The surface this nanobody covers is a largely nonpolar patch of strands and loops on a gp53-like domain-containing protein from Pseudomonas fluorescens. All structures and binding changes here are computed, not measured.

Target: MAANGWRLDKATGLLEQWGSGFCGAESTSAAIDFPTPFAEVYNCFGNKVTPNNQDNDGNASGALAISATQYQLFNDSFTFGATIHWRALGKAPGY

Starting nanobody: EVQLVESGGGLVQAGGSLRLSCVASGITISSNSLAWYRQPPGNERDWVATIDDDVTLYADSVKGRFTVSRDNAKNTLYLQMNSLEPEDTATYYCWDVNNNIWGQGTLVTVSS

Predicted complex (target, then binder):
Amino acid sequence: MAANGWRLDKATGLLEQWGSGFCGAESTSAAIDFPTPFAEVYNCFGNKVTPNNQDNDGNASGALAISATQYQLFNDSFTFGATIHWRALGKAPGY
Amino acid sequence: EVQLVESGGGLVQAGGSLRLSCVASGITISSNSLAWYRQPPGNERDWVATIDDDVTLYADSVKGRFTVSRDNAKNTLYLQMNSLEPEDTATYYCWDVNNNIWGQGTLVTVSS
């Protein structure tokens, strides 16, 4: 299970969430619930964890919000799965 | 072993109030993000509220009527439900977001 967190700016209703998870080689993960739902997602993105900054394969990896409640991780590396760190921003429910 | 056990459900008339409890064991709830969900008969599970530290988010349909709180000494999460409506009829579940553990649920029926 990926580490998760969220923070609300009560003055604006901006909801920030983050986490990490594993995504296999040439894979897109199953849908994963955000720690708490958004009313609307503005951004969702992620990056591969690269030990010693030595990822030379150049393959795409990241995170994608597929709805206000769920995201997926993706990793296009031919050979290796990877841990993806992700972050999402959006509008909190009820703001 | 991590367990969440909901209780406090029952039959209540519209306009009434009910308080649900979720007792946790195997974890300390003060350090986790916790949520209430509900599943109306014949429908998918709906989000109700999420709490982390002293910040709580509510679904629009329950905001102003439902309040989440927790008692760290009793390791218990509460859902206070006021001004209940027939549409609130559902099985209510608590969820430990960090451990991905669900309780068994407690049924709330709101009659008109």

Numbering is sequential along each chain, not by an antibody scheme. Initially, the binder's CDR2 lies across target Trp6, Leu8, Leu15 and Thr36, while its framework meets target Pro37, Pro93 and Gly94. Each step modifies the template, meaning the best design so far.

## Step 1: CDR2

Thr50Arg, Val55Asp and Leu57Lys replace the binder's contacts with target Trp6. Thr50 also hydrogen-bonds to target Thr36, Val55 meets Leu8 and Lys10, and Leu57 covers Leu8, Leu15 and Thr36. Modeling suggests a large loss of affinity. No reliable pose emerges, probably because charges are costly to bury on this greasy patch.

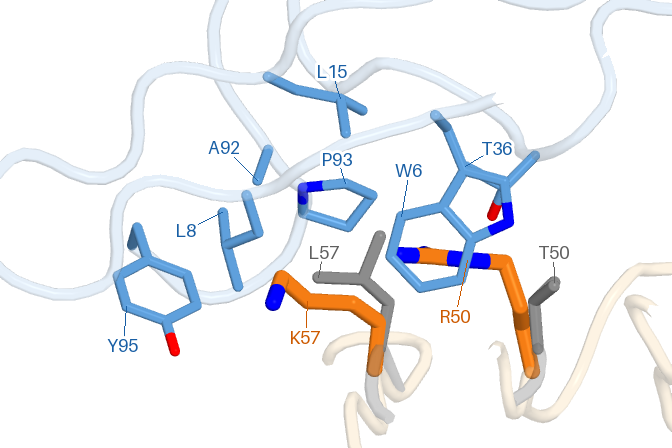
Thr50Arg and Leu57Lys overlaid on the template's pose near target Trp6, Leu8 and Thr36, with old side chains gray, new ones orange and target residues blue. Only one of the repeated predictions is pictured each time, with dashes for its possible hydrogen bonds; a bond that most other predictions lack is treated as absent in the text.

## Step 2: CDR2 and CDR3

Leu57Tyr comes with Val97Leu, where the valine rests on target Pro35. With both in place, the binder is predicted to fall far short of the template. Its placement is uncertain; either larger side chain might crowd the interface.

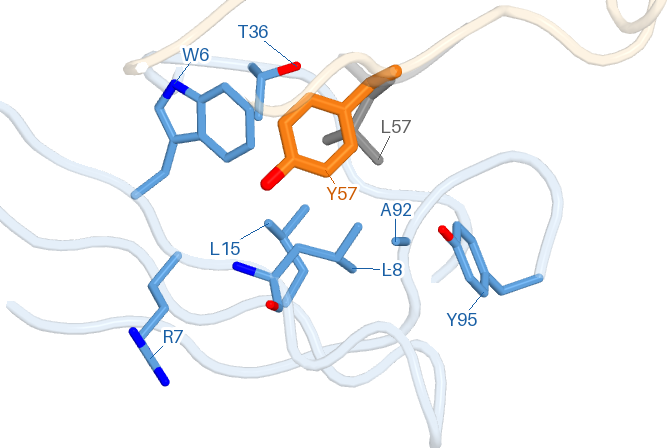
Leu57Tyr overlaid on the template's pose near target Trp6, Leu8 and Leu15.

## Step 3: CDR2

Ile51Leu alters a residue that only grazes target Trp6. Predicted affinity stands about level with the template's, and the substitution is not kept. Leucine grazes Trp6 too, so this similar side chain seems to change little.

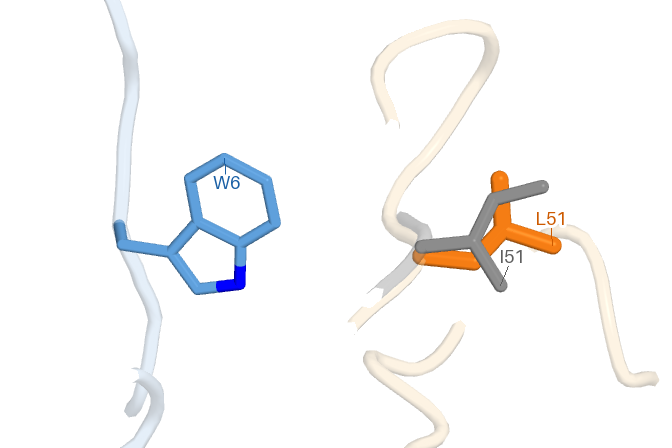
Ile51Leu beside target Trp6.

## Step 4: All three CDRs

Ser33Asn replaces a CDR1 hydrogen-bond partner of target Trp6, Leu57Phe enlarges the central leucine, and Asn98Asp charges a CDR3 residue brushing target Asn4. The prediction: a much worse binder. Without a dependable pose, the contacts offer no explanation.

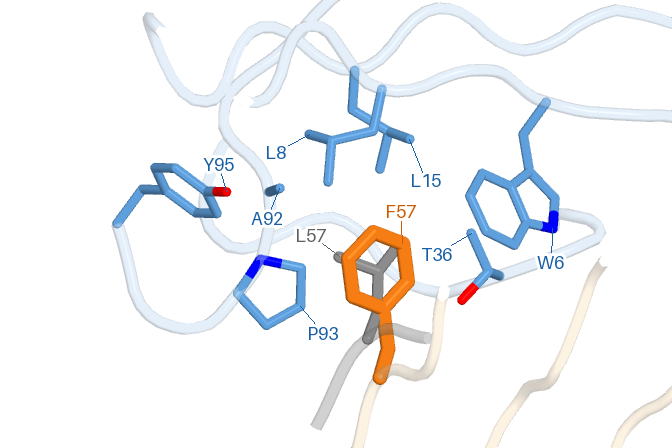
Leu57Phe among target Trp6, Leu8, Leu15 and Thr36.

## Step 5: CDR1 and CDR2

Ser33Asn and Leu57Phe return without Asn98Asp, again replacing neighbors of target Trp6. The model suggests that they hinder recognition, though less than in step 4, so Asp98 appears harmful in that combination.

The binder shifts. Its Asn33 hydrogen-bonds to the target's Trp6 backbone, and Asp54 gains a salt bridge to target Lys10. Phe57 meets target Trp6, Ala92 and Pro93 but leaves Leu8, Leu15 and Thr36, while binder Trp47 loses Pro93. The lost packing may outweigh the gains.

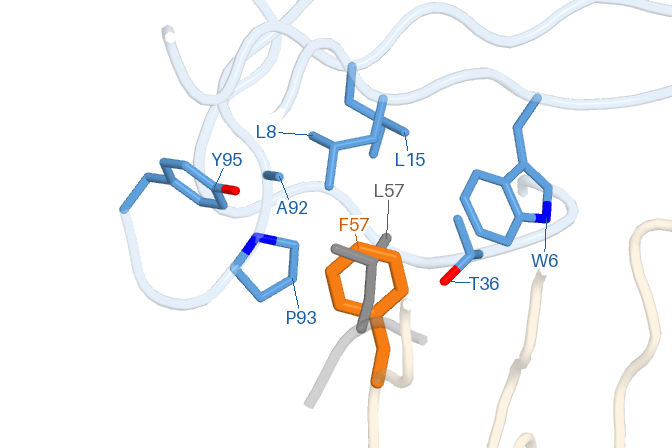
Leu57Phe with target Trp6, Ala92 and Pro93.

## Step 6: CDR2 and CDR3

Asp54Arg and Asn100Asp change residues with no steady target contact, and Tyr58Gln changes one that skims target Pro93. Modeling suggests that the binder loses affinity. The pose is unresolved, and such sparse original contacts don't explain why.

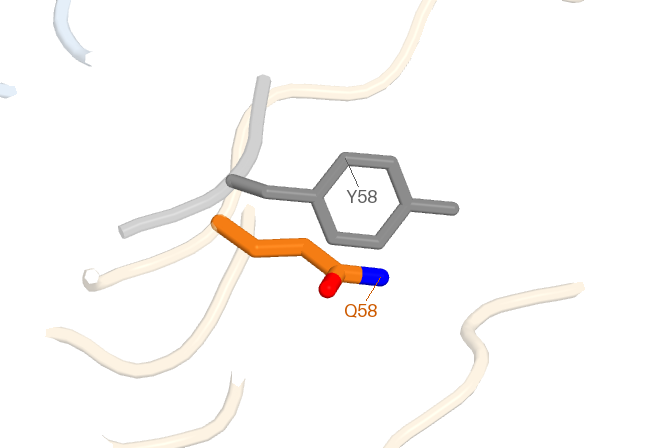
Tyr58Gln, with no target residue close enough to draw.

## Step 7: CDR2 and CDR3

Leu57Tyr, on the target's leucine patch, is now paired with Asn99Leu, at a position with no lasting contact. The binder is predicted to underperform the template badly, and has no credible pose. Tyrosine is the common factor with step 2, making it a suspect, though it is never tested alone.

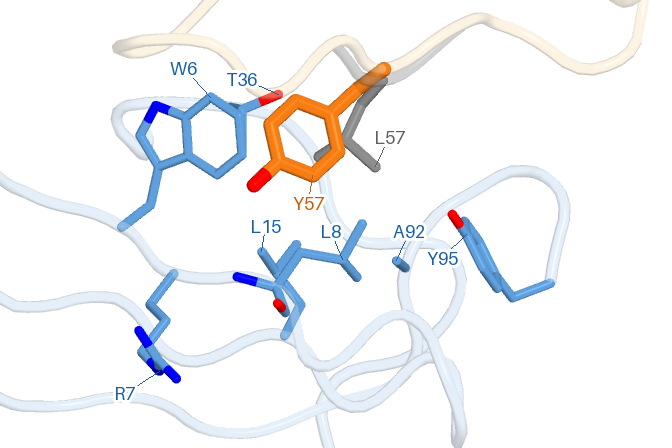
Leu57Tyr overlaid on the template's pose near target Leu8, Leu15 and Tyr95.

## Step 8: All three CDRs

Ser33Met and Thr50Gln replace the hydrogen-bond partners of target Trp6 and Thr36, while Asn98Met sits near target Asn4. Predicted affinity stands far below the template's. The model cannot place the binder reliably; longer side chains may not fit where serine and threonine approach so closely.

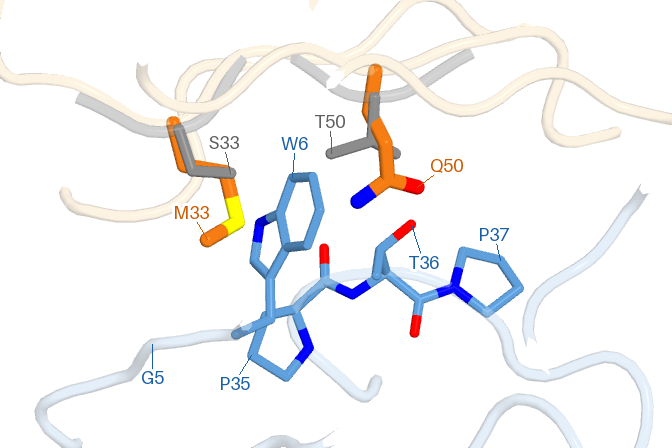
Thr50Gln and Ser33Met overlaid on the template's pose near target Trp6, Pro35 and Thr36.

## Step 9: CDR2

Leu57Val shortens the side chain spanning target Trp6, Leu8, Leu15 and Thr36. The prediction: a worse binder. No firm pose results. Valine is still hydrophobic, so the likely problem is reach or shape.

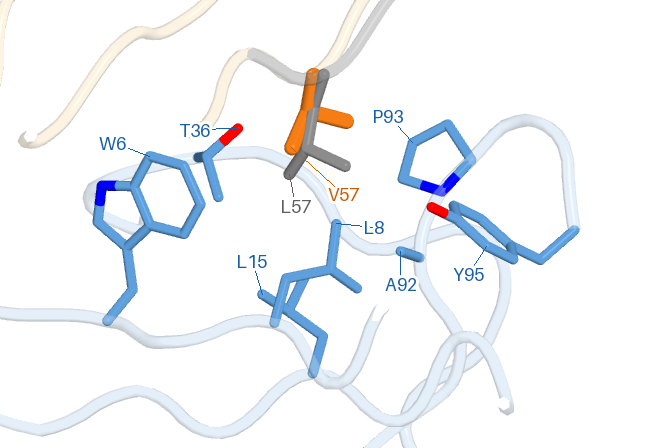
Leu57Val facing target Trp6, Leu8, Leu15 and Thr36.

## Step 10: CDR2 and CDR3

Leu57Met alters that same contact, alongside Ile51Leu at the edge of target Trp6 and Asn99Arg away from the target. The model suggests that they greatly hinder recognition, leaving the pose uncertain. Ile51Leu was about neutral alone, so suspicion falls on the flexible methionine or the added charge.

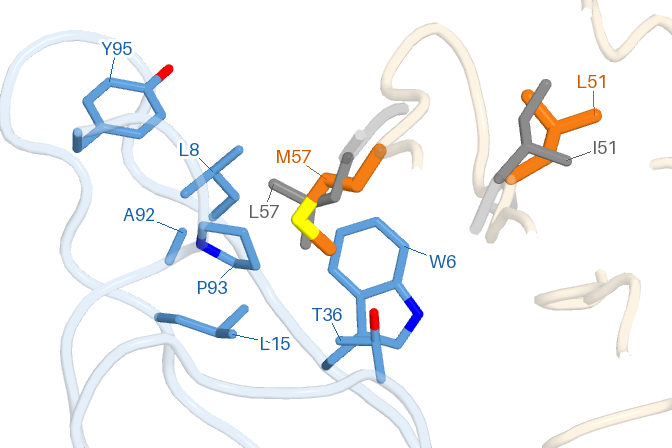
Leu57Met and Ile51Leu near target Trp6, Leu8 and Leu15.

## Step 11: CDR1 and CDR2

Ser33Ile and Thr50Gln again replace the hydroxyls that bond to target Trp6 and Thr36. Modeling suggests a steep loss of affinity, with no trustworthy pose. Every variant lacking Thr50 has fared very poorly, hinting that its small size and hydrogen bond matter.

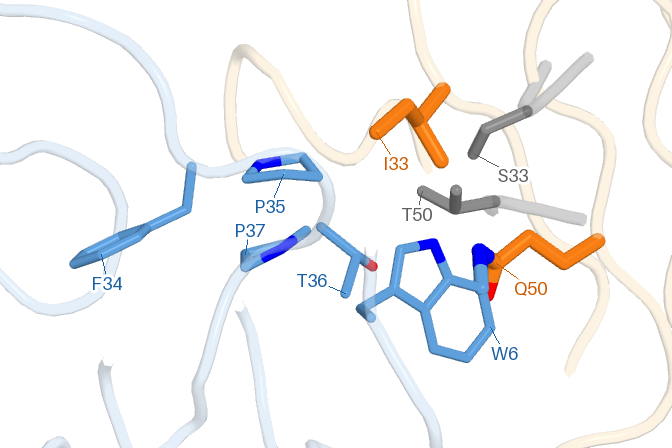
Thr50Gln and Ser33Ile near target Trp6, Pro35 and Thr36.

## Step 12: CDR2

Asp52Phe replaces an aspartate lying against target Trp6. With it in place, the binder is predicted to trail the template by a wide margin. No clear pose forms. A ring beside tryptophan sounds attractive, but this one may be too bulky and rigid for the space.

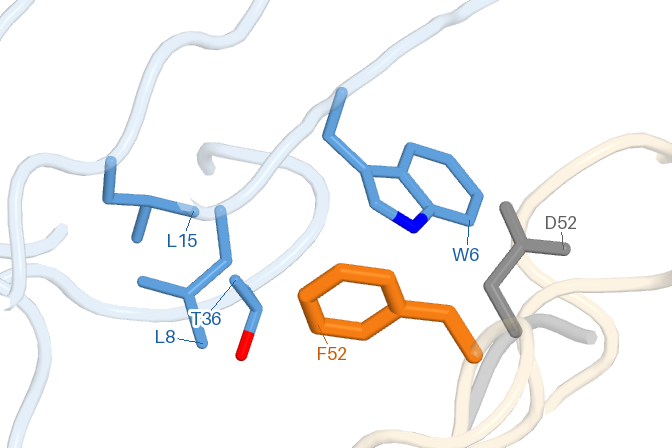
Asp52Phe near target Trp6, Leu8 and Thr36.

## Step 13: CDR3

Trp95Arg replaces a ring that brushes target Asp33 and Pro35, and Asn98Asp revisits the position near target Asn4. Predicted affinity stands above the template's, and this becomes the new template.

Contacts stay light: binder Arg95 grazes target Asp33, and Asp98 grazes Ala2 and Asn4. Attraction between the arginine and the target's aspartate is plausible, but neither substitution is isolated.

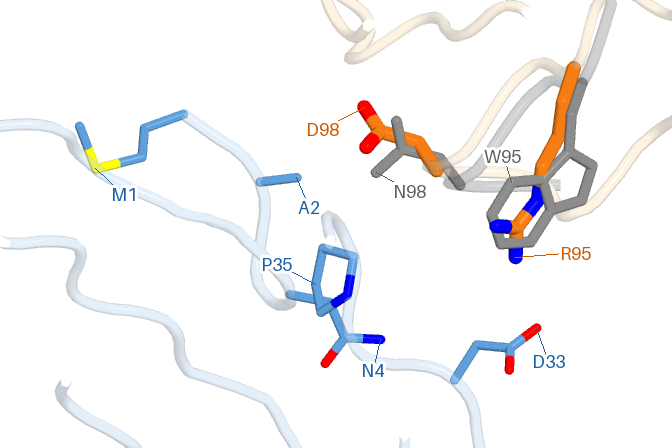
Asn98Asp and Trp95Arg near target Asn4, Asp33 and Pro35.

## Step 14: CDR2

Ile51Val trims a marginal contact with target Trp6, and Val55Phe enlarges the residue on target Trp6, Leu8 and Lys10. The prediction: a far worse binder.

Val51 loses its contact and Phe55 keeps the same partners. Binder Ser33 now packs against Trp6, but Leu57 comes away from target Trp6, Leu15 and Thr36. The ring may prop the loop off the surface.

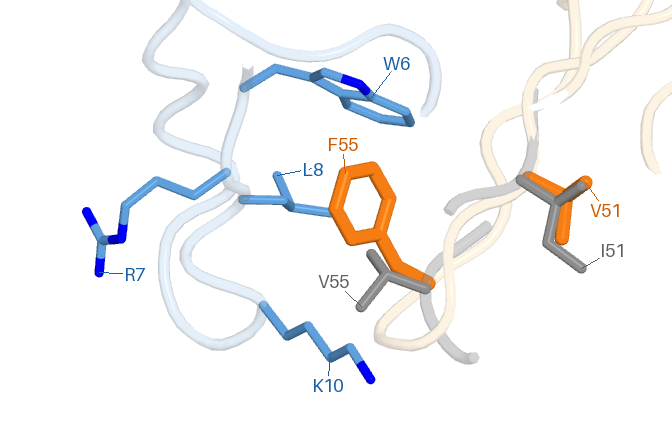
Val55Phe and Ile51Val near target Trp6, Leu8 and Lys10.

## Step 15: CDR1 and CDR2

Ser33Pro, Asp52Met and Leu57Phe all replace neighbors of target Trp6, including the serine hydrogen-bonded to it. The model suggests that they enhance recognition, and all three carry forward.

The pose shifts. Pro33 rests on target Pro35, Met52 covers Trp6 and Thr36, and Phe57 spans Leu8, Leu15, Thr36, Ala92 and Tyr95. Binder Asp53 reaches target Trp6, and Thr56 makes a backbone hydrogen bond to target Tyr95. In exchange, binder Thr50 leaves Trp6 and Val55 leaves Leu8 and Lys10.

Broader nonpolar coverage probably helps. Unlike in step 5, Phe57 holds the leucine patch, so its value seems to depend on the accompanying substitutions.

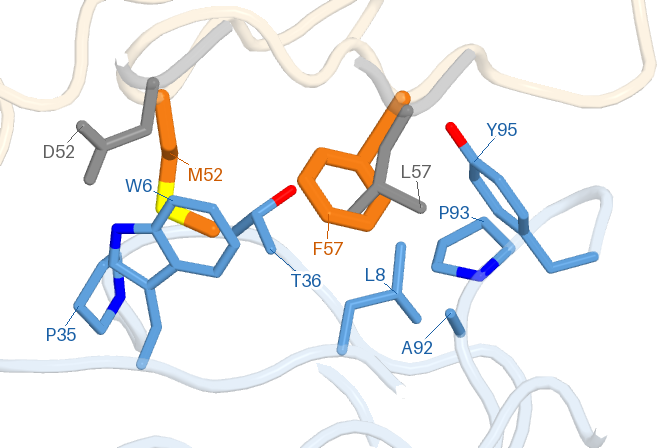
Leu57Phe and Asp52Met with target Trp6, Leu8, Thr36 and Tyr95.

## Step 16: CDR1

Pro33Ile replaces the proline resting on target Pro35. Modeling suggests that the binder gains affinity, giving a new template.

Ile33 contacts both target Trp6 and Pro35, and binder Met52 now reaches Pro35 too, although Arg95 and Asp98 lose some packing. Isoleucine likely fills the space between the two target rings. Its poor showing in step 11 may reflect Thr50Gln or the different CDR2.

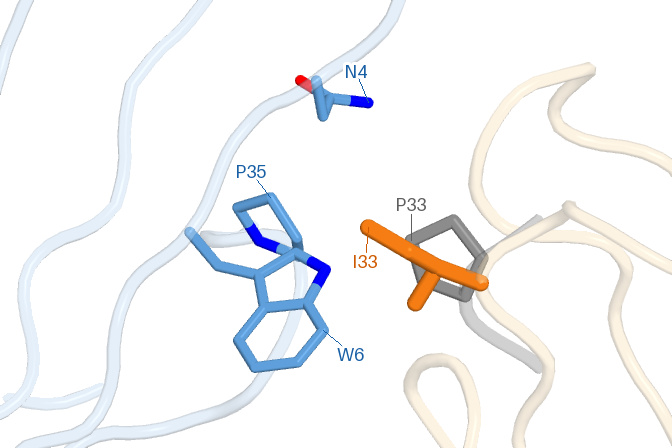
Pro33Ile beside target Trp6 and Pro35.

## Step 17: CDR2 and CDR3

Phe57Leu and Asp98Asn restore starting residues. The phenylalanine spans the target from Leu8 to Tyr95, and the aspartate hydrogen-bonds to target Asn4. With both reverted, the binder is predicted to underperform the template.

Leu57 only skims the target, and Asn98 has no steady contact. Binder Met52 loses target Pro35, and Thr56 loses its bond to target Tyr95. The shifted pose seems to need the larger ring, though the lost Asn4 bond may also count.

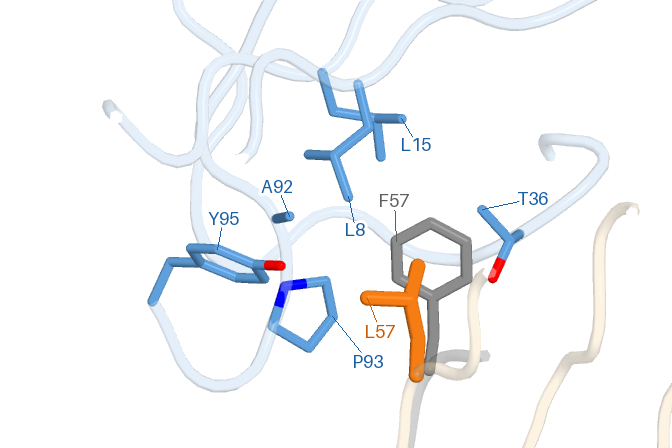
Phe57Leu near target Leu8, Leu15, Thr36 and Tyr95.

## Step 18: CDR2

Met52Thr shortens the residue on target Trp6, Pro35 and Thr36, while Phe57Met removes the ring on the leucine patch. Predicted affinity stands far below the template's. No convincing pose remains, plausibly because both nonpolar anchors are weakened at once.

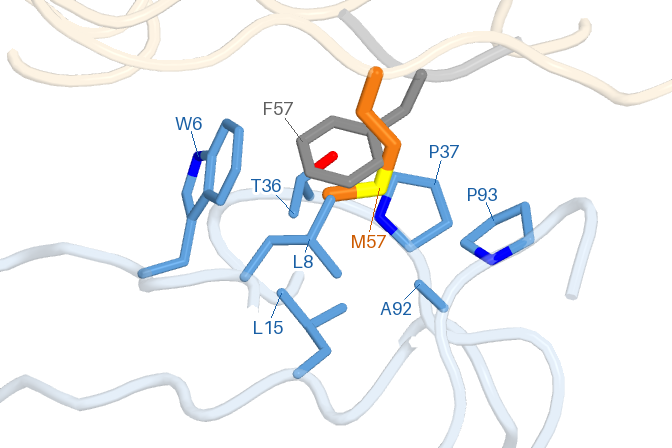
Phe57Met near target Trp6, Leu8, Leu15 and Thr36.

## What this target wants

The best design comes from step 16 and carries Ser33Ile, Asp52Met, Leu57Phe, Trp95Arg and Asn98Asp. It is predicted to bind far better than the start, with moderate confidence in its interface.

Final nanobody: EVQLVESGGGLVQAGGSLRLSCVASGITISSNILAWYRQPPGNERDWVATIMDDVTFYADSVKGRFTVSRDNAKNTLYLQMNSLEPEDTATYYCRDVDNNIWGQGTLVTVSS

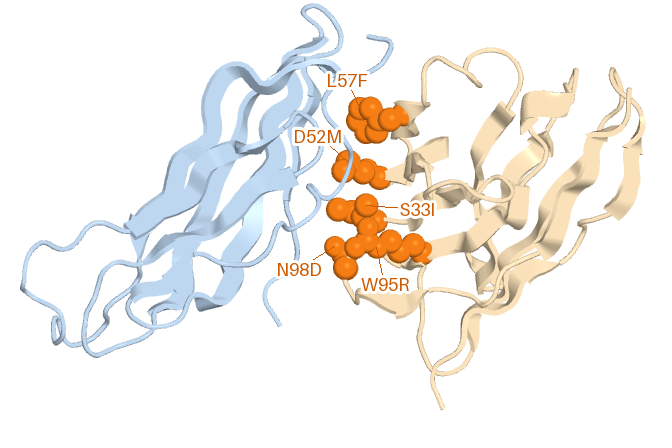
The final complex, with the target pale blue, the binder pale orange and side chains that differ from the start as orange spheres.

The predictions favor a fitted hydrophobic core: isoleucine at binder position 33 against target Trp6 and Pro35, flexible methionine at 52 beside it, and, in their company, phenylalanine at 57 across target Leu8, Leu15, Thr36, Ala92 and Tyr95. Only the isoleucine's gain is isolated.

Around that core, they favor keeping the binder's Thr50 bonded to target Thr36, Val55 on Trp6, Val97 on Pro35 and framework Trp47 on Pro37 and Pro93. Polar contacts belong at the rim, where binder Arg95 forms a salt bridge with target Asp33, Asp98 bonds to Asn4, and Thr56 and Lys63 bond to Tyr95 and Gly94.

They disfavor phenylalanine at binder position 52 and valine at 57. On evidence from combined substitutions, it also seems best to avoid new charges over the leucine patch, long side chains at 50, a ring at 55, and tyrosine or methionine at 57.